Researcher: The target is a SWIM-type domain-containing protein from Anaerolineaceae, possibly just one domain of it. The binder is an antibody Fv.

Target sequence: MLQEATLKRLEKGLLGAANGLIKIVSRMTAKAPDGNTAILWEIFSRQSNPQGTTYFVGYKPATGEWRCTCPDFQKRGHKTPCKHILLAQVEHQQRVEEAQHG

Starting binder: VH: EVQLVESGGGLVQPGGSLRLSCAASGFSVSNERMHWVRQAPGKGLEWVASIVVKLWIISYADSVKGRFTISADTSKNTAYLQMNSLRAEDTAVYYCARLGPSDGGYWGQGTLVTVSS VL: DIQMTQSPSSLSASVGDRVTITCRASQSIGKNLAWYQQKPGKAPKLLIYSDSSRSSGVPSRFSGSRSGTDFTLTISSLQPEDFATYYCQQYYDSPPTFGQGTKVEIK

Predicted structure:
């Protein structure tokens, strides 16, 4: 069962994407400091700033770790994922499912 | 105002090393993805490396993997490119840049690296 | 890698002309395309991002558009200061890649 805060963040991320206010603008294979493969998403959001703000989400498949540069994650992300991480997780799952069909 | 100033370029023999610096002002390098992009004389632009300091995530072009190392020092608000095992084809002007989808596409003026015997 | 094929490689035009430059992506990249202007001896300058959004301070004579994987930069009335080389760049996936450039010469 997801916590109420996580469900609200997921709802915000999905609504923002549907309205064009938040979107993944790039995805890139990268390397974490420990040498493991990381995946980096660049996310552009106008949800709180009409000029837009860029955030980055990092994922290490080998450890399962997700991180984000946004203020919400920097303050509370070790306890609950931010909306940017949740959006990246959805995109990642879609890519995994597409690769399984091919 | 946003400013990026590269330094550390010069003439080096093949197999040599150089360290480039990119001093940033008007923003914190820790909040951005910093890039190095190079341009060989008379040629187009080629992405080299990037770092997201706050996430400690680094990526490299295949042509430089294992030879180049990107890093940053947040206390100096500076990004670096350590270039080892330099080859003639690494000869280029090296730019540091912010390459974002927002109105933050800023570039330094570049520093020339010449790899020649 | 996503290849960006830019055309023409060069063109000559008169002040006041409408100029178009085309960039084709080798796969779908959505709107994840930027246009840069580079003058001789200078760093590139961002003109357009998200296929059609002008960067701050860029004159309104510069516009971008997309049809599928084909992207167009248009200069509606060429000015003498527009002499430069123009590059497209995709930022959809790794590695970021650039078109080979279009040199615009005035007359």

Where is the site?

Modeller: Mostly on the target's strands, including V25, M28, L40, E42, F56 and R67, with some loop and helix residues alongside. Binder residues carry H: or L: for heavy or light chain, target residues have no prefix, and numbering is sequential along each chain. All structures and effects on binding are computed, not measured. Each design is built on and compared with the reference, the best so far.

Researcher: What happens to affinity when H:I57->D is introduced?

Modeller: Predicted affinity falls. In CDR-H2, H:I57 rests against A38 and L40, while the aspartate variant cannot be placed reliably. A charge probably suits that nonpolar patch poorly.

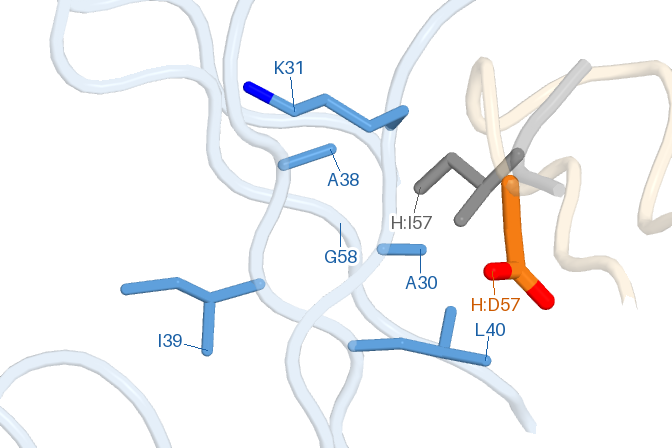
H:I57->D near A38 and L40, with the old side chain gray, the new one orange and target residues blue. The close-ups each come from a single predicted structure, whose polar contacts are dashed; only those that persist from model to model count as bonds in the text.

Researcher: Do H:G100->M, H:S102->R and L:S94->M improve binding, or are they a liability?

Modeller: They are a predicted liability. In CDR-H3, H:G100 grazes E42 and H:S102 meets F44; in CDR-L3, L:S94 meets M28. All three grow, so crowding is conceivable, but the complex is too uncertain to identify a cause.

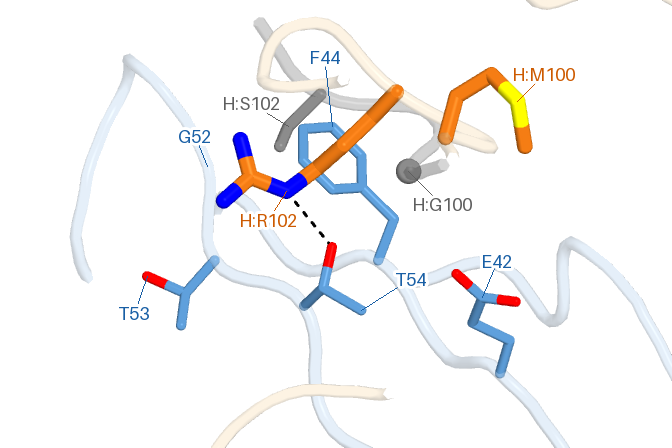
H:S102->R and H:G100->M near E42, F44 and T54.

Researcher: Is complex formation favoured or disfavoured by H:L55->M?

Modeller: Disfavoured, in the prediction. H:L55 nestles among F56, V57, R67, C68 and T69, whereas methionine yields no dependable arrangement. Both are hydrophobic, so leucine's branched shape may matter.

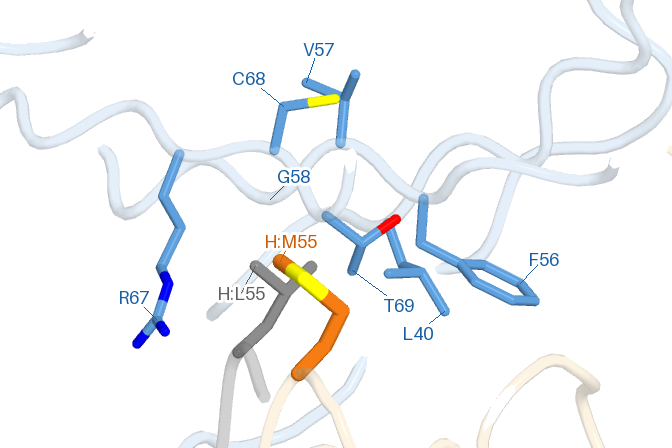
H:L55->M beside F56, V57, R67, C68 and T69.

Researcher: Good or bad for binding: H:V52->T, L:N32->D and L:S94->L?

Modeller: Very bad, as modelled. H:V52 lies against L40 and F56, L:N32 in CDR-L1 skims V25, and L:S94 touches M28. Adding polarity beside nonpolar residues could be costly, though the variant's placement is too doubtful to tell.

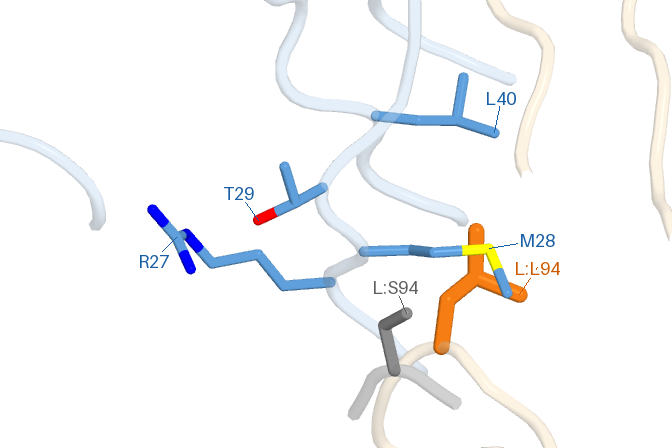
L:S94->L near M28 and T29, overlaid on the earlier design's pose.

Researcher: Is the variant with H:K54->H, H:L55->R and L:D93->S an upgrade or a downgrade?

Modeller: A large predicted downgrade. H:K54 contacts T69 and Q74, and L:D93 lies at the fringe of R27, M28 and R95. No trustworthy complex emerges. Replacing the well-fitted H:L55 with a positive charge near R67 is one suspect.

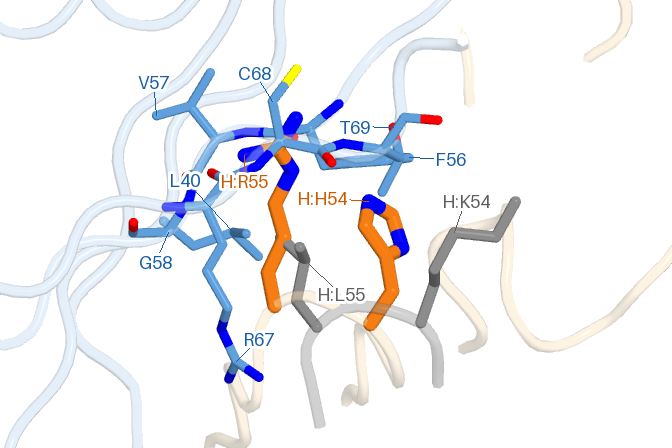
H:L55->R and H:K54->H near F56, R67 and T69, overlaid on the earlier design's pose.

Researcher: What does H:R33->H do to affinity?

Modeller: Predicted affinity rises sharply, and this becomes the reference. In CDR-H1, histidine keeps arginine's contacts with L40 and F56 but gives up its salt bridge to E42. L:S94 trades its M28 contact for a backbone hydrogen bond with T29, while H:V52 leaves F56 and H:S59 leaves A30. The compact ring may let the chains seat better.

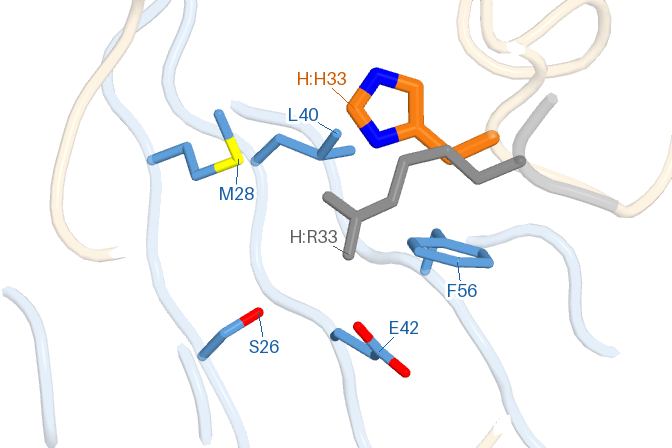
H:R33->H beside L40, E42 and F56.

Researcher: Do H:L55->W, H:I58->N and H:G100->D help or hinder binding?

Modeller: They are predicted to hinder it severely. The reference has H:L55 in its niche, H:I58 against P33 and H:G100 just reaching E42; the variant's position is unresolved. Tryptophan could be too large, asparagine too polar, or aspartate repelled by E42.

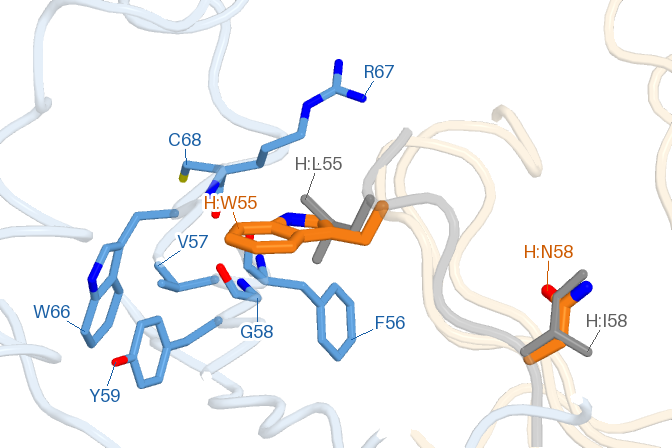
H:L55->W and H:I58->N with F56, R67 and C68, overlaid on the earlier design's pose.

Researcher: How does complex formation respond to H:G100->S, L:N32->E and L:Y92->A?

Modeller: It is predicted to be favoured, and all three join the reference. H:S100 hydrogen-bonds to E42. L:E32 forms a salt bridge with R95, where asparagine only brushed V25 and S26. L:A92 gives up tyrosine's hydrogen bond and packing with R95 but bonds backbone to backbone with T29. The new pairings apparently outweigh the losses, which include H:P101's contact with E42 and L:D93's bond to T29. Individual credit is unclear.

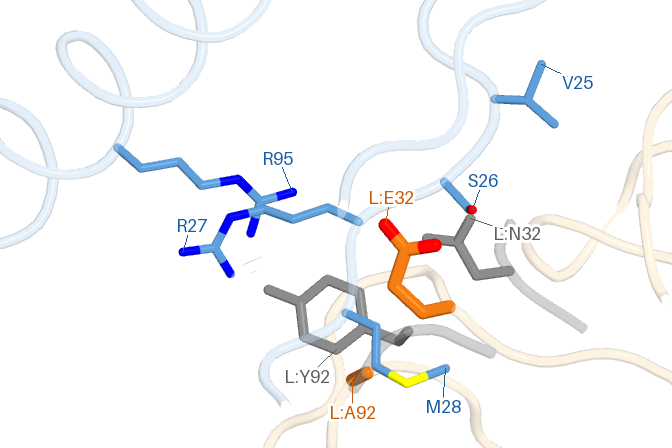
L:Y92->A and L:N32->E near V25, S26 and R95.

Researcher: Are H:W56->Y, H:P101->Y and L:D93->S good or bad for binding?

Modeller: Good, by prediction, and all are carried forward. H:W56 spans G58, Y59, K60, E65 and R67, hydrogen-bonding to E65; tyrosine keeps R67 and makes a backbone hydrogen bond to K60. H:Y101 touches S26 instead of V25 and adds a backbone bond to E42, perhaps because it has the amide hydrogen proline lacks. L:S93 settles against T29, which aspartate only grazed. Elsewhere, H:K54 gains a backbone bond to R67, H:Y60 reaches P33, and H:I57 shifts from L40 to A38. The gain belongs to the set.

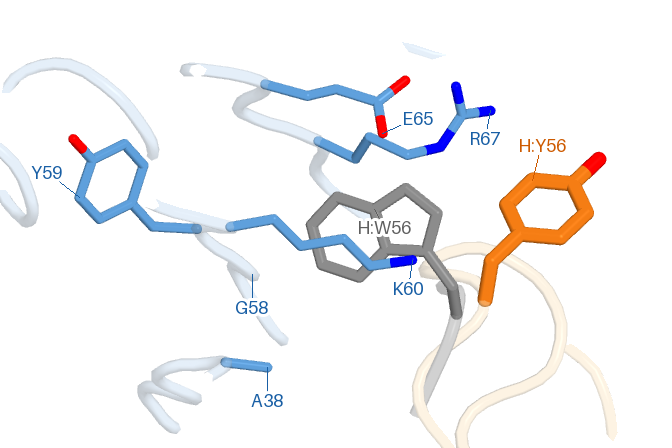
H:W56->Y beside K60, E65 and R67.

Researcher: Upgrade or downgrade: H:L55->R, H:S102->R and L:Y49->I?

Modeller: A steep downgrade in predicted binding. H:R55 loses F56, V57 and C68 and puts its charge near R67, a likely repulsion. The framework residue L:I49 lets go of V25. H:R102 swaps serine's hydrogen bonds to E42 for a salt bridge, but H:E32 also approaches the similarly charged E42, and H:H33 and H:V52 slip off L40.

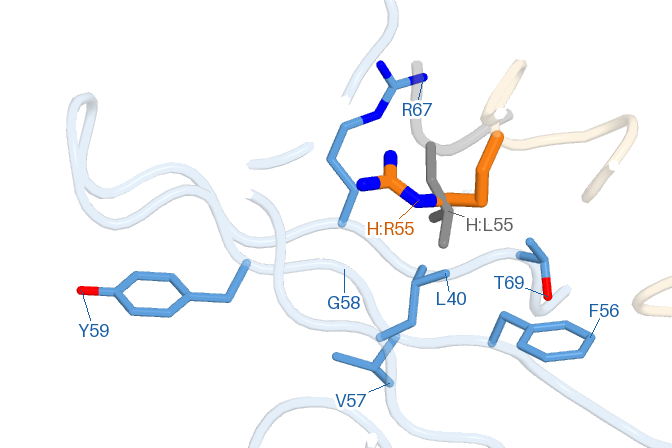
H:L55->R near F56, R67 and T69.

Researcher: What happens to affinity with H:Y101->V?

Modeller: Predicted affinity holds steady, so the reference stays. Valine touches V25 instead of S26 and keeps the backbone bond to E42, although H:S102 and L:Y49 leave V25 and H:K54 loses its R67 bond. The aromatic ring seems dispensable.

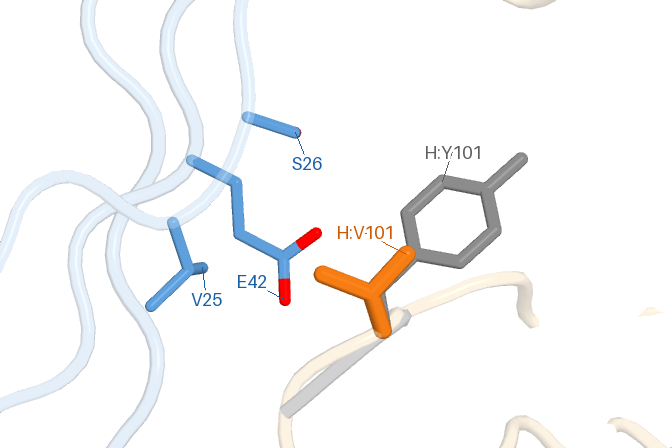
H:Y101->V beside V25, S26 and E42.

Researcher: Does H:S102->G improve binding, or is it a liability?

Modeller: Neither; it is predicted to be neutral and is not kept. Serine's contacts with V25 and F44 and its side-chain bonds to E42 and T54 vanish, as do H:S100's bond to E42 and H:Y101's contact with S26. The backbone bond to E42 survives and may matter more.

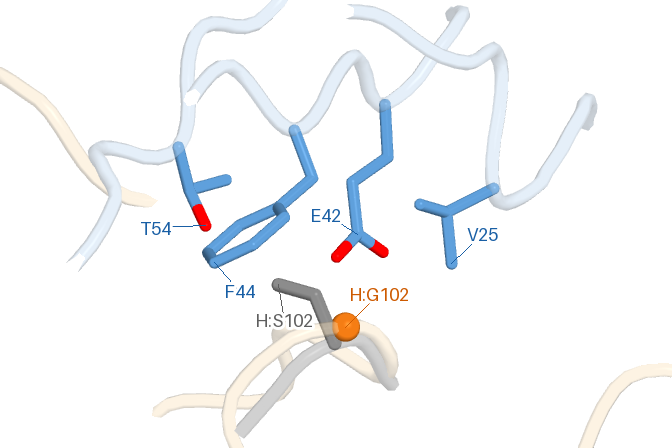
H:S102->G near V25, E42, F44 and T54.

Researcher: Do H:V52->Y, H:S100->Y and L:S94->L favour or disfavour the complex?

Modeller: They strongly disfavour it in the prediction. H:Y52 moves from L40 to F56 and T69, H:Y100 trades the E42 bond for contact with T54, and L:L94 adds M28 while holding T29 and A30. H:S59 loses its hydrogen bond to the K31 backbone, and H:Y60 leaves P33. The combined bulk may disturb the fit.

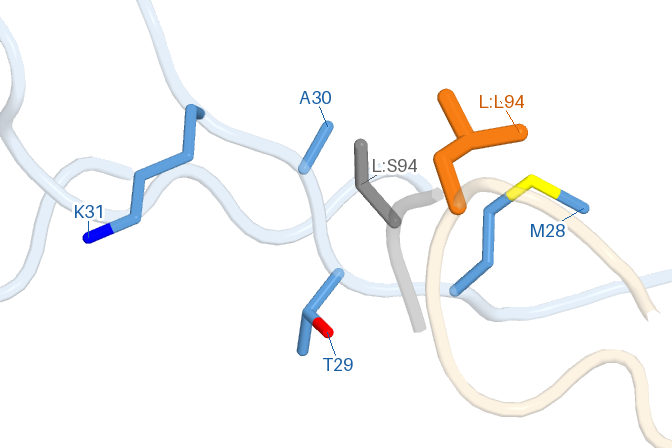
L:S94->L beside M28, T29 and A30.

Researcher: Good or bad: H:V52->K, H:S59->I and H:Y101->H?

Modeller: Bad for predicted binding. H:K52 leaves L40 for F56, and H:H33 also loses L40. H:I59 touches A30 but has no hydroxyl for the K31 backbone. H:H101 keeps tyrosine's contacts and adds a hydrogen bond to S26, so the CDR-H2 mutations look the likelier cause.

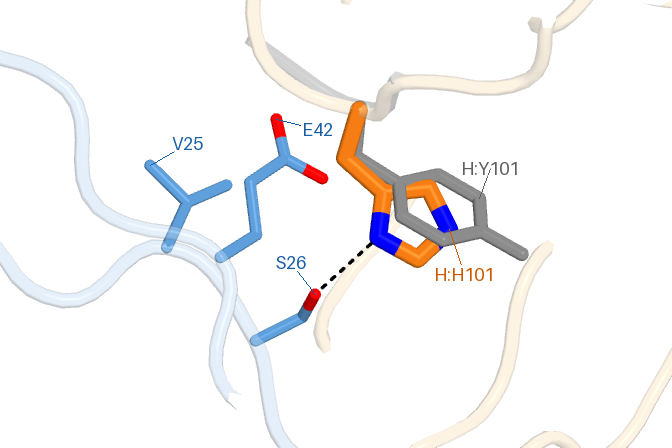
H:Y101->H beside V25, S26 and E42.

Researcher: Is the H:Y56->D, H:L99->I and H:S102->R variant an upgrade or a downgrade?

Modeller: A sideways move in predicted binding, leaving the reference unchanged. H:D56 keeps its backbone bond and exchanges the R67 contact for a salt bridge with K60. H:I99, like leucine, only skims F56. H:R102 retains V25, F44 and the backbone bond to E42, but loses serine's side-chain bonds and nears the positive R46. Gains and losses may cancel.

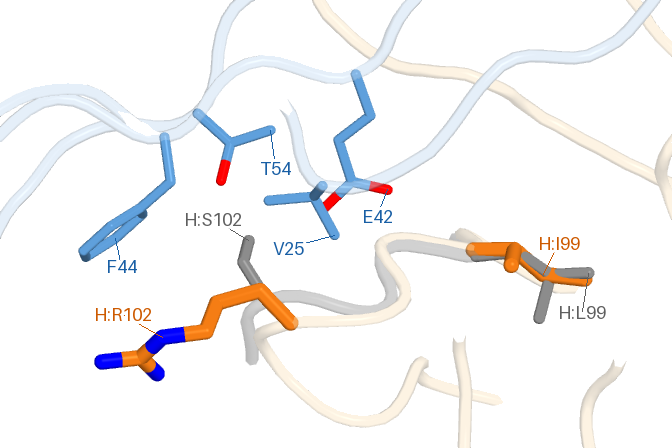
H:S102->R and H:L99->I with V25, E42, F44 and T54.

Researcher: How does affinity change with H:S59->E, H:S100->L and L:S94->T?

Modeller: It is expected to fall. H:E59 touches A30 instead of bonding to K31, and H:L100 exchanges the E42 bond for contacts with T54 and F56. L:T94 preserves serine's contacts with T29 and A30, which points tentatively to the two lost hydroxyls.

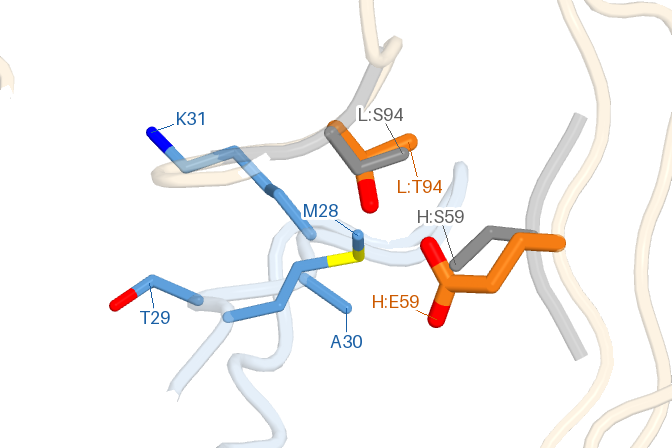
L:S94->T and H:S59->E near T29, A30 and K31.

Researcher: Is H:S102->K an improvement or a liability?

Modeller: Neither, as computed, so serine stays. Lysine keeps V25, F44 and the backbone bond to E42 but loses the side-chain bonds to E42 and T54, while L:Y91 gains M28. As with glycine, the main chain appears to be what counts.

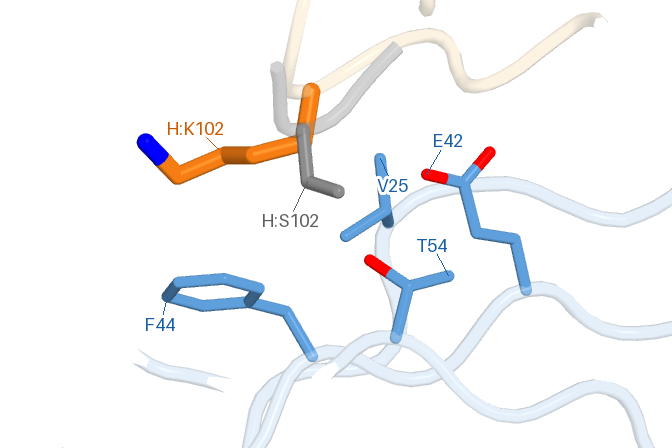
H:S102->K near V25, E42, F44 and T54.

Researcher: Is complex formation favoured or disfavoured by H:Y56->R, H:S59->H and L:Y91->D?

Modeller: The prediction is that it is disfavoured. H:R56 keeps the backbone bond to K60 but brings positive charge near R67. H:H59 exchanges the K31 bond for contact with A30, and L:D91 only brushes S26, where tyrosine sat firmly. L:S50 gains a bond to the V25 backbone, while H:S102 loses V25 and T54. Any of the three mutations could contribute.

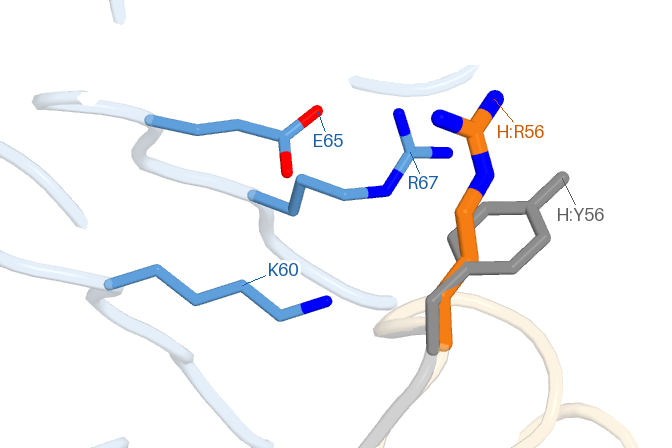
H:Y56->R beside K60, E65 and R67.

Researcher: Which design is best overall?

Modeller: The one combining H:R33->H, H:W56->Y, H:G100->S, H:P101->Y, L:N32->E, L:Y92->A and L:D93->S. Its predicted binding is far better than the start's, and its interface is modelled with confidence.

Final binder: VH: EVQLVESGGGLVQPGGSLRLSCAASGFSVSNEHMHWVRQAPGKGLEWVASIVVKLYIISYADSVKGRFTISADTSKNTAYLQMNSLRAEDTAVYYCARLSYSDGGYWGQGTLVTVSS VL: DIQMTQSPSSLSASVGDRVTITCRASQSIGKELAWYQQKPGKAPKLLIYSDSSRSSGVPSRFSGSRSGTDFTLTISSLQPEDFATYYCQQYASSPPTFGQGTKVEIK

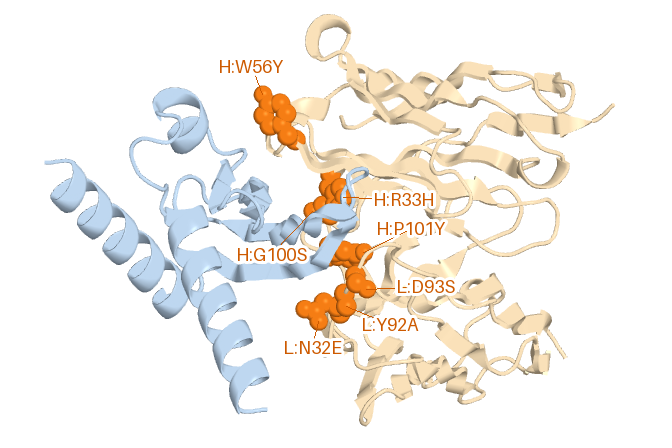
The whole final complex, with the target pale blue, the binder pale orange and side chains that differ from the start as orange spheres.

Researcher: What does this target want from a binder?

Modeller: The predictions favour histidine over arginine at H:33, against L40 and F56, leucine at H:55 between F56 and T69, and a nonpolar H:57 by A38. Each rests on a single mutation. They also favour backbone hydrogen bonds from H:101 and H:102 to E42, H:56 to K60, and L:92 and L:94 to T29. The side chains at H:101 and H:102 have room to vary.

Less certainly, because the evidence comes from combined mutations, they favour valine at H:52, serines at H:59 and H:100, and glutamate at L:32 facing R95. Avoid aspartate at H:57, replacing H:L55, positive side chains at H:55 or H:56 near R67, and bulky replacements at H:52, H:59 or H:100.